Q: Which surface of the target, a YxeA family protein from Lactococcus, does this antibody Fv cover?
Target: MKKLGIFIASLLIIGGASFTWYSIDYGGSYYYAKILDDGTKKVSTTQVDKIWYTFSYQEEAYSENGKVKNINFTANRNLRHGAYLRLTYNYRKGVTKWEEVKKSDIPEKALNNLKMEELENS
Starting Fv: VH: QVQLQESGPGLVKPSETLSLTCSISGVSVSDAFWSWIRQSPGKGLEWIGYIFPDGTINYNPSLKSRLTISVDTSKNQFSLKITSVTAADTAVYYCASRELVRGQLKEYWGQGTPVTVSS VL: EIVLTQSPATLSVSPGGRASLSCRASQSIGNLLSWYQQKPGQAPRLVIYGKLKRATDISPRFSGSRSGTDFNLTISRMQSGDFAVYFCQQSNYDGSTFGQGTKLEIK

Backbone model:
């Protein structure tokens, strides 16, 4: 009975630690930005001299709580001017996903900062 | 041309309500971003609150419980009320607006109206 | 609350000289910082806004710069009309705040 209790407690500790580790490596938080300009075009060459283009963006993006972060991400084409993006940011990996969202999908605190930025940065 | 003019009583007794009006010409009150700012000798410039064109209002958190900002579209006016005033509310009060005209930001300020809170 | 700390409190510059004014934010504010000029008896006047853009009718002698949470206003070739008090302002969702001001005076 005491050895079984210790075994079960050990499994719970291992399970908790594994979930925490997984969350750090694969979890993310949302940041919202508006695209006003083209990205910076970057040229890459593959091992067989094939030319690839990526577009680098550096944006002031706002969390669900309205906090601002300067976020870098890439796209395989220039994004539409005026698009609102939701960026999935992992603290270790950076931006792991971006997707266009409607203005109505943006949390109020982030939207308020974006509206102020639009007014000032048209 | 956009012009802003603050009006209201220059002297208000403690515990009473300060009430100011910003009269607007040259643009509709519903089309621009509006704000109230005050300036006191001891505390400098202090933001009171603002309204986005979509009607969203944001108040200074330290003043929020005493503030009402409102719009009268029929008179083209923007108003401020501060309840339960104290000497700390003594300041010059400004209304201001921002609008984007042909890709350039234009900001307009009223001349300012002094308000003293005194017995 | 986001605190803006301006330095120096007073800056003396000779006519024709160059002034550099500092504004430091207590946390990240992105590009939502503006600079204002105020002369005695007048309302503040917008000088720099947004992504360091000059406001309408502001001389190219005025320029802004940013490094993280540190912002600077630079005025080249100082003229008599440039001696005033300068304020920075941030406009994040949690409320706008102003710096305490830098007085720019003739040396």
């Amino acid at each position: 009975m005491k050895k079984l209790g210790i075994f079960i407690a050990s499994l719970l500790i291992i399970g908790g630690a594994s979930f925490t580790w997984y969350s750090i490596d694969y979890g993310g938080s949302y940041y919202y930005a508006k695209i006003l300009d083209d990205g910076t075009k970057k040229v890459s060459t593959t091992q067989v001299d094939k030319i690839w283009y990526t577009f680098s963006y550096q944006e002031e993006a706002y969390s669900e709580n309205g906090k601002v972060k300067n976020i870098n991400f890439t796209a395989n084409r220039n994004l539409r001017h005026g698009a609102y993006l939701r960026l999935t940011y992992n603290y270790r990996k950076g931006v792991t996903k971006w997707e266009e969202v409607k203005k109505s999908d943006i949390p109020e605190k982030a939207l308020n900062n974006l509206k102020m930025e639009e007014l000032e940065n048209s | 041309q956009v012009q802003l003019q603050e009006s209201g009583p220059g002297l208000v007794k403690p515990s009473e309500t300060l009430s100011l009006t910003c009269s607007i010409s040259g643009v509709s009150v519903s089309d621009a971003f509006w704000s109230w700012i005050r300036q006191s000798p001891g505390k400098g410039l202090e933001w009171i609150g603002y309204i986005f064109p979509d009607g969203t209002i944001n108040y200074n958190p330290s003043l929020k419980s005493r503030l009402t900002i409102s719009v009268d579209t029929s008179k083209n006016q923007f108003s401020l009320k501060i309840t339960s005033v104290t000497a700390a509310d003594t300041a010059v009060y400004y209304c201001a607006s921002r609008e984007l005209v042909r890709g350039q930001l234009k900001e307009y300020w009223g001349q300012g109206t002094p308000v003293t809170v005194s017995s | 609350e986001i605190v803006l700390t301006q330095s120096p409190a007073t800056l003396s510059v000779s006519p024709g000289g160059r002034a550099s004014l500092s504004c430091r934010a207590s946390q990240s504010i992105g590009n939502l910082l503006s600079w204002y000029q105020q002369k005695p008896g007048q309302a503040p006047r917008l000088v720099i806004y947004g992504k360091l853009k000059r406001a309408t009718d502001i001389s190219p002698r005025f320029s802004g710069s940013r490094s993280g949470t540190d912002f600077n206003l630079t005025i080249s070739r100082m003229q008599s009309g440039d001696f005033a008090v300068y304020f920075c302002q941030q406009s994040n969702y949690d409320g706008s705040t102003f710096g305490q001001g830098t007085k720019l005076e003739i040396k």

A: It covers the C-terminal helical stretch, around Met116, and the edge of nearby strands. Binder residues are marked HC (heavy chain) or LC (light chain), each numbered sequentially; unmarked residues are the target's. All structures and binding effects here are computed, not measured, and may be mistaken.

Q: How would binding shift with HC Phe52Asn and LC Ser91Tyr?

A: It would likely weaken greatly. HC Phe52, in CDR-H2, rests against Lys115 and Met116, and LC Ser91, in CDR-L3, also meets Met116. The variant has no reliable pose. Losing a nonpolar ring or crowding the methionine could each be responsible.

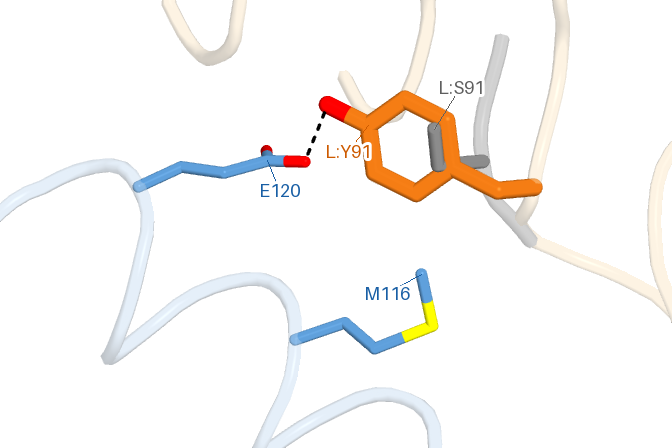
LC Ser91Tyr near Met116 and Glu120, with the old side chain gray, the new one orange and target residues blue. Only one of the repeated predictions is pictured each time, with dashes for its possible hydrogen bonds; the text goes by what most predictions agree on, which may be fewer bonds.

Q: True or false: LC Leu32Pro with LC Tyr93Asp changes binding very little.

A: False; predicted binding deteriorates sharply. LC Leu32, in CDR-L1, contacts Met116 and Glu117. LC Tyr93, in CDR-L3, lies against Asn65, Gly66, Lys109 and Asn113, with backbone-mediated hydrogen bonds to both asparagines. The new placement is uncertain; proline may distort its loop, but the mutations cannot be separated.

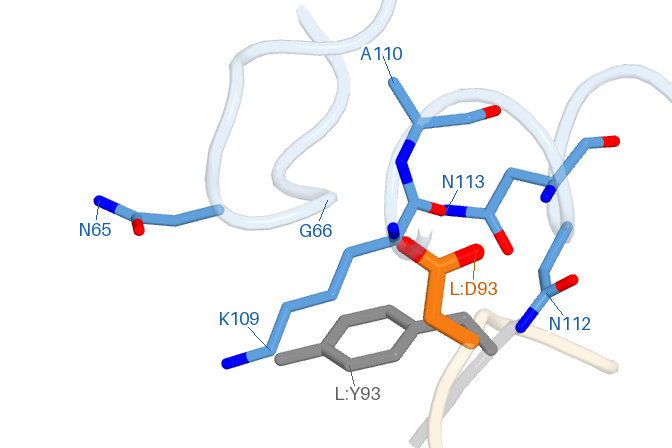
LC Tyr93Asp, overlaid on the earlier pose, near Asn65, Lys109 and Asn113.

Q: Which way does binding move with HC Tyr50Phe and HC Leu100Val?

A: Downward, the prediction says. HC Tyr50, in CDR-H2, contacts Met116, while HC Leu100, in CDR-H3, reaches Ser122. One loses a hydroxyl and the other shortens. Without a dependable pose, either could be the cause.

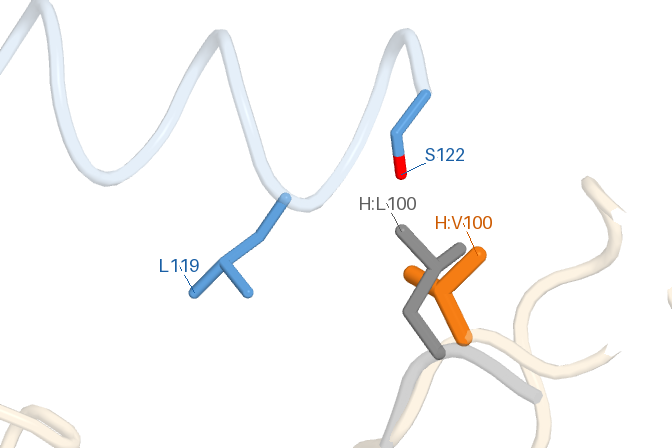
HC Leu100Val beside Leu119 and Ser122.

Q: What would LC Leu32Thr do alone?

A: It would probably weaken binding severely. No clear binding arrangement emerges. Shorter, more polar threonine may fail to cover Met116 and Glu117 as leucine does.

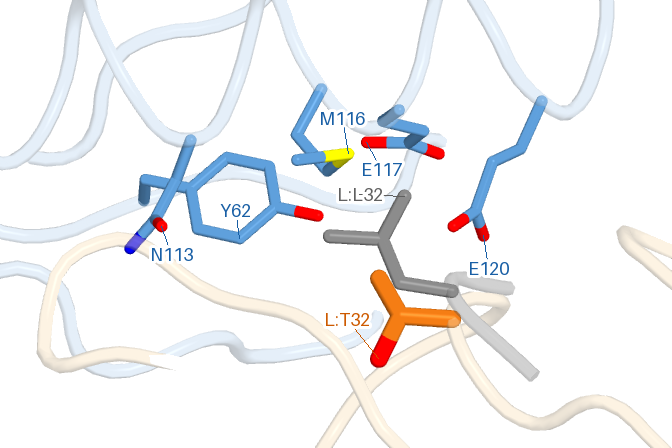
LC Leu32Thr near Asn113, Met116 and Glu117.

Q: True or false: HC Gly103Tyr with LC Leu32Glu makes little difference.

A: False; modelled binding falls steeply. HC Gly103, in CDR-H3, only grazes Ser122, and the variant cannot be placed with confidence. Glutamate at LC 32 might repel Glu117, though the added tyrosine could also interfere.

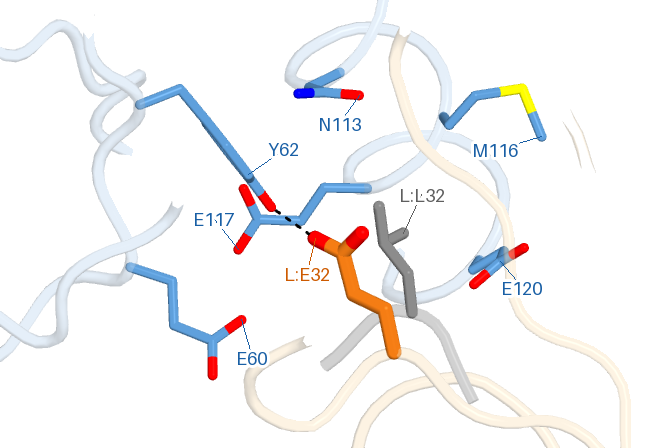
LC Leu32Glu near Met116, Glu117 and Glu120.

Q: In which direction do HC Arg98Trp and LC Tyr93Phe take binding?

A: Far downward, as predicted. HC Arg98, in CDR-H3, contacts Leu119 and forms a salt bridge with Glu120, which tryptophan cannot do. LC Phe93 lacks the hydroxyl that could bond to Asn65. The pose is unresolved, and so is each mutation's share.

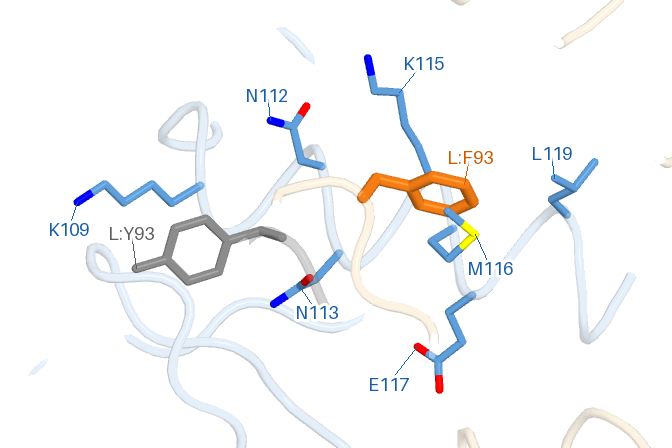
LC Tyr93Phe, overlaid on the earlier pose, near Lys109, Asn112 and Asn113.

Q: How would binding respond to LC Leu32Ile?

A: It would likely weaken greatly, with no trustworthy pose. Isoleucine matches leucine in size and hydrophobicity but branches closer to the backbone. That suggests the spot beside Met116 and Glu117 depends on exact shape.

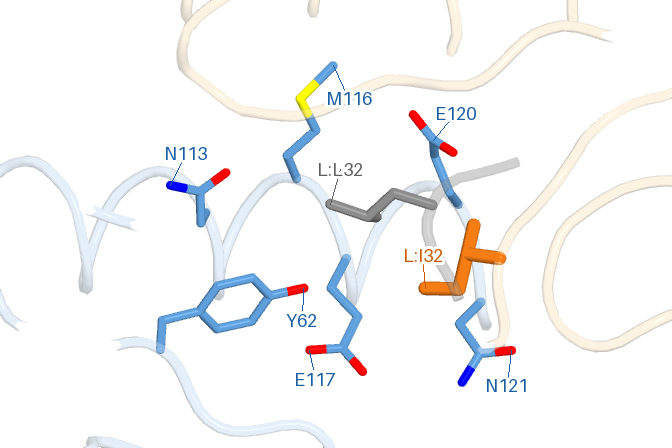
LC Leu32Ile near Met116, Glu117 and Glu120.

Q: True or false: HC Tyr50Met with LC Tyr93Trp leaves binding about the same.

A: False; computed binding deteriorates badly. The pair removes a ring beside Met116 and enlarges the one near Gly66 and Asn113. Either could spoil the fit, but the modelled complex is too uncertain to tell.

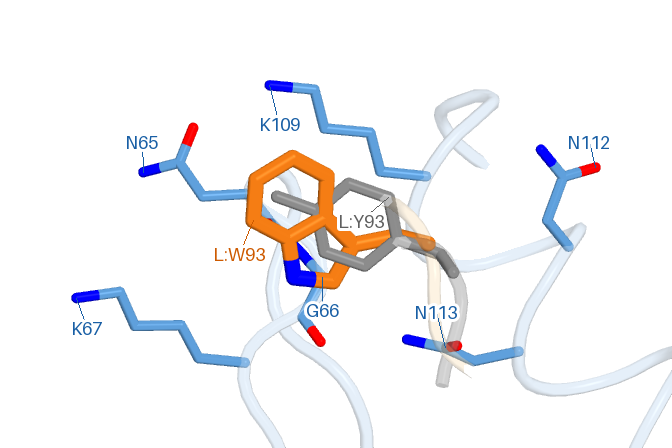
LC Tyr93Trp near Asn65, Gly66 and Asn113.

Q: Which direction for LC Tyr93Gln?

A: Downward: binding is expected to weaken. Glutamine may keep a sizeable side chain there without reproducing tyrosine's contacts with Asn65, Gly66 and Lys109. No firm pose supports that explanation.

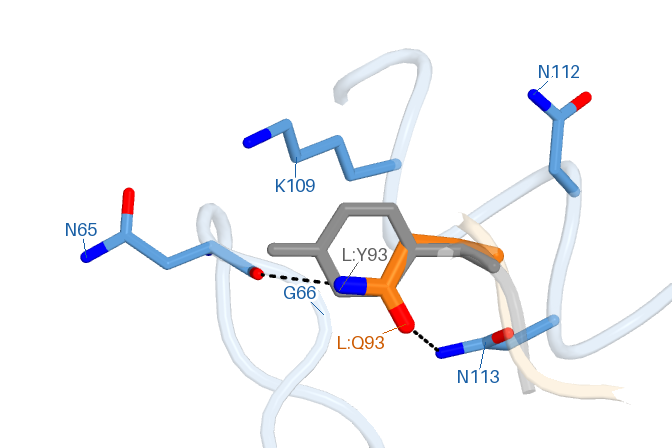
LC Tyr93Gln near Gly66, Lys109 and Asn113.

Q: How would binding shift with LC Lys53Tyr and LC Asn92Phe?

A: It would probably strengthen, and this becomes the current lead. In CDR-L2, LC 53 only brushes Glu120 and Asn121, before and after. In CDR-L3, LC Asn92 skims Tyr62 and Asn113, whereas phenylalanine nestles against both, plus Gly66, Lys67 and Val68. LC Tyr93 loses its hold on Asn65. A ring covering that partly nonpolar patch plausibly explains the gain, although this step does not isolate it.

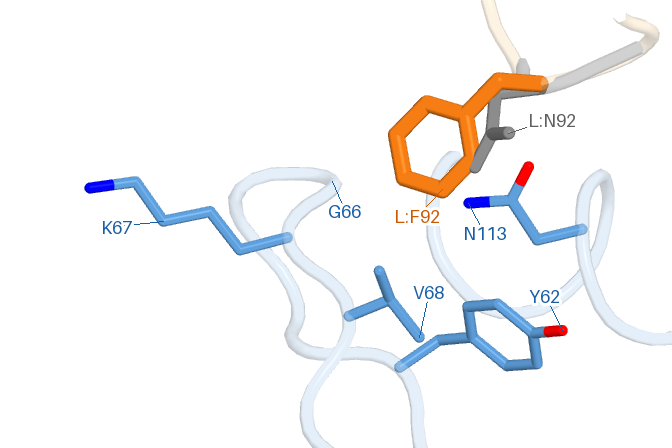
LC Asn92Phe among Tyr62, Gly66, Lys67, Val68 and Asn113.

Q: True or false: against the current lead, HC Gly103Thr with LC Leu32Trp changes little.

A: False; predicted binding drops sharply. LC Leu32 now contacts Asn113 as well as Met116 and Glu117, and tryptophan may be too bulky there. Threonine could also disturb CDR-H3 near Ser122. No convincing pose distinguishes these possibilities.

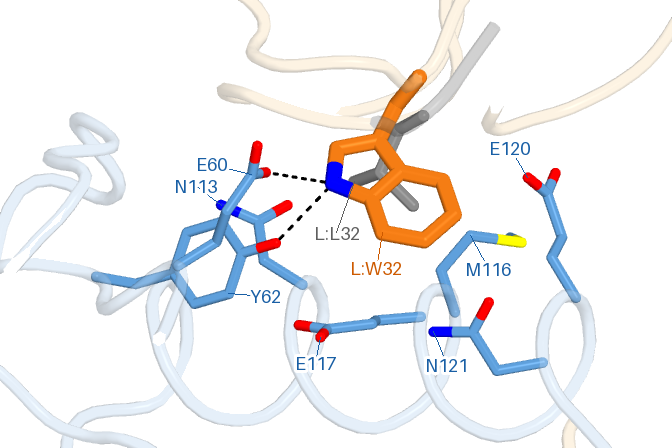
LC Leu32Trp near Asn113, Met116 and Glu117.

Q: Which way does LC Tyr93Gly move binding?

A: Upward: predicted binding improves, making this the current lead. Tyrosine's contacts with Gly66 and Lys109 go, but the backbone keeps its hydrogen bond to Asn113 and adds one to Asn112. Glycine's small size and flexibility may let the loop settle against the helix, at least with LC Phe92 next door.

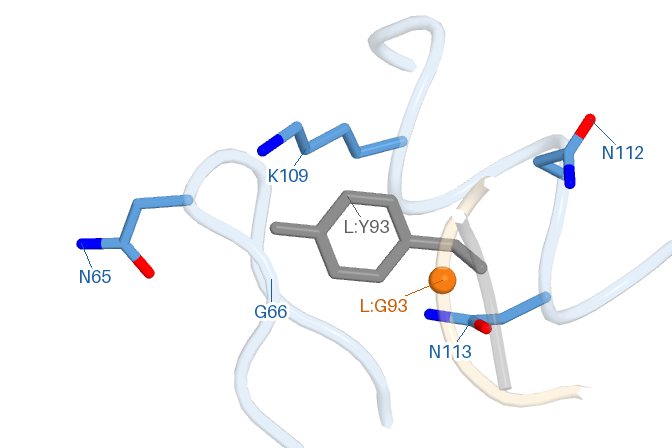
LC Tyr93Gly near Lys109, Asn112 and Asn113.

Q: What would LC Gly30Leu do to binding?

A: It would likely weaken it greatly. This CDR-L1 glycine lightly touches Glu60 and Val68, and the variant finds no credible pose. Leucine may lack room, or the loop may need a backbone shape that favors glycine.

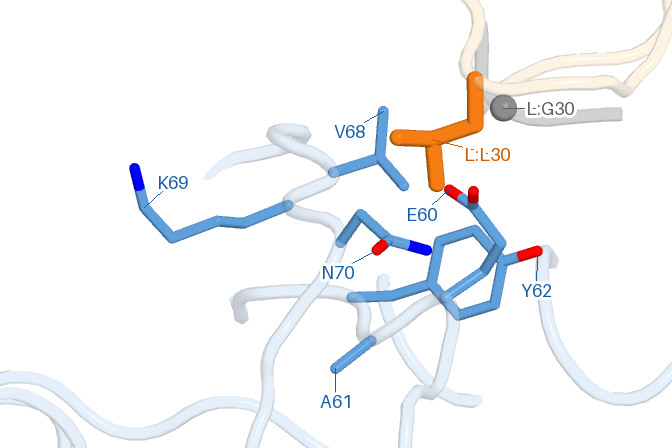
LC Gly30Leu, overlaid on the earlier pose, near Glu60, Tyr62 and Val68.

Q: True or false: HC Asn58Asp with HC Gly103Pro hardly affects binding.

A: False; modelled binding deteriorates severely. HC Asn58, in CDR-H2, hydrogen-bonds to Asn112 in the current lead. Aspartate adds charge and removes a side-chain donor, while proline stiffens CDR-H3 near Ser122. With the placement in doubt, neither can be singled out.

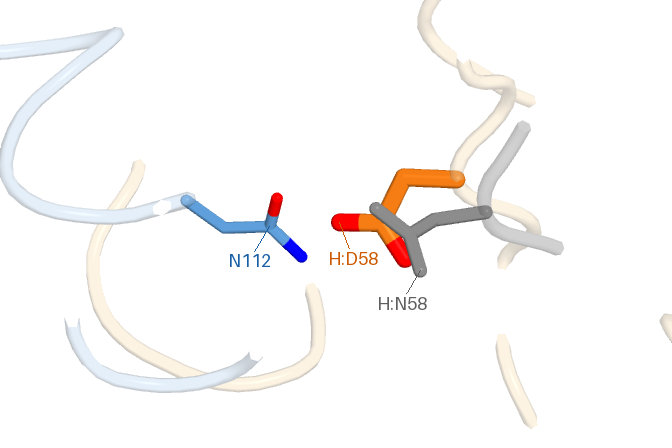
HC Asn58Asp beside Asn112.

Q: And the direction for HC Tyr50Leu?

A: Steeply downward, by the prediction. Tyrosine hydrogen-bonds to Asn112 and presses against Met116; leucine loses the bond and only grazes the methionine. HC Asn58 also releases Asn112, HC Phe52 leaves Leu119, and LC Ser91 leaves Met116. HC Arg98 gains contact with Leu119 and the LC Lys51 backbone bonds to Asn121, apparently without compensating. The ring and hydroxyl seem to position their neighbors too.

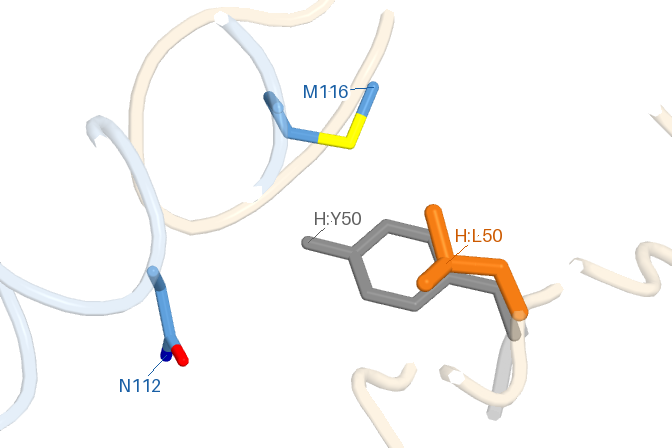
HC Tyr50Leu beside Asn112 and Met116.

Q: Which design is best overall?

A: The one carrying LC Lys53Tyr, LC Asn92Phe and LC Tyr93Gly. Its predicted binding is far better than the starting design's, with moderate confidence in the interface.
Final Fv: VH: QVQLQESGPGLVKPSETLSLTCSISGVSVSDAFWSWIRQSPGKGLEWIGYIFPDGTINYNPSLKSRLTISVDTSKNQFSLKITSVTAADTAVYYCASRELVRGQLKEYWGQGTPVTVSS VL: EIVLTQSPATLSVSPGGRASLSCRASQSIGNLLSWYQQKPGQAPRLVIYGKLYRATDISPRFSGSRSGTDFNLTISRMQSGDFAVYFCQQSFGDGSTFGQGTKLEIK

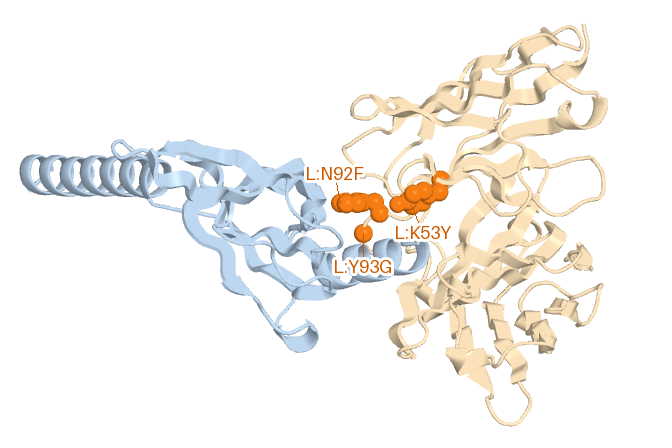
The final complex, with the target pale blue, the binder pale orange and side chains that differ from the start as orange spheres.

Q: What does this target want from a binder?

A: The predictions favor close-fitting cover for Met116 from HC Phe33, HC Tyr50, HC Phe52, LC Leu32 and a small LC Ser91, with HC Phe33, HC Phe52 and HC Leu100 covering Leu119. They favor an aromatic ring at LC 92 against Tyr62 and Val68, and glycine at LC 93, whose backbone bonds to Asn112 and Asn113. HC Tyr50 and HC Asn58 supply further hydrogen bonds to Asn112.

Complementary charges complete the modelled interface: HC Asp54 with Lys115, HC Arg98 with Glu120, and LC Arg66 with Glu60, though none is tested alone.

The predictions argue against replacing LC Leu32, even with isoleucine, putting leucine at LC 30 or HC 50, or using glutamine at LC 93. Changes to HC Gly103 also fare poorly, but only ever alongside other mutations.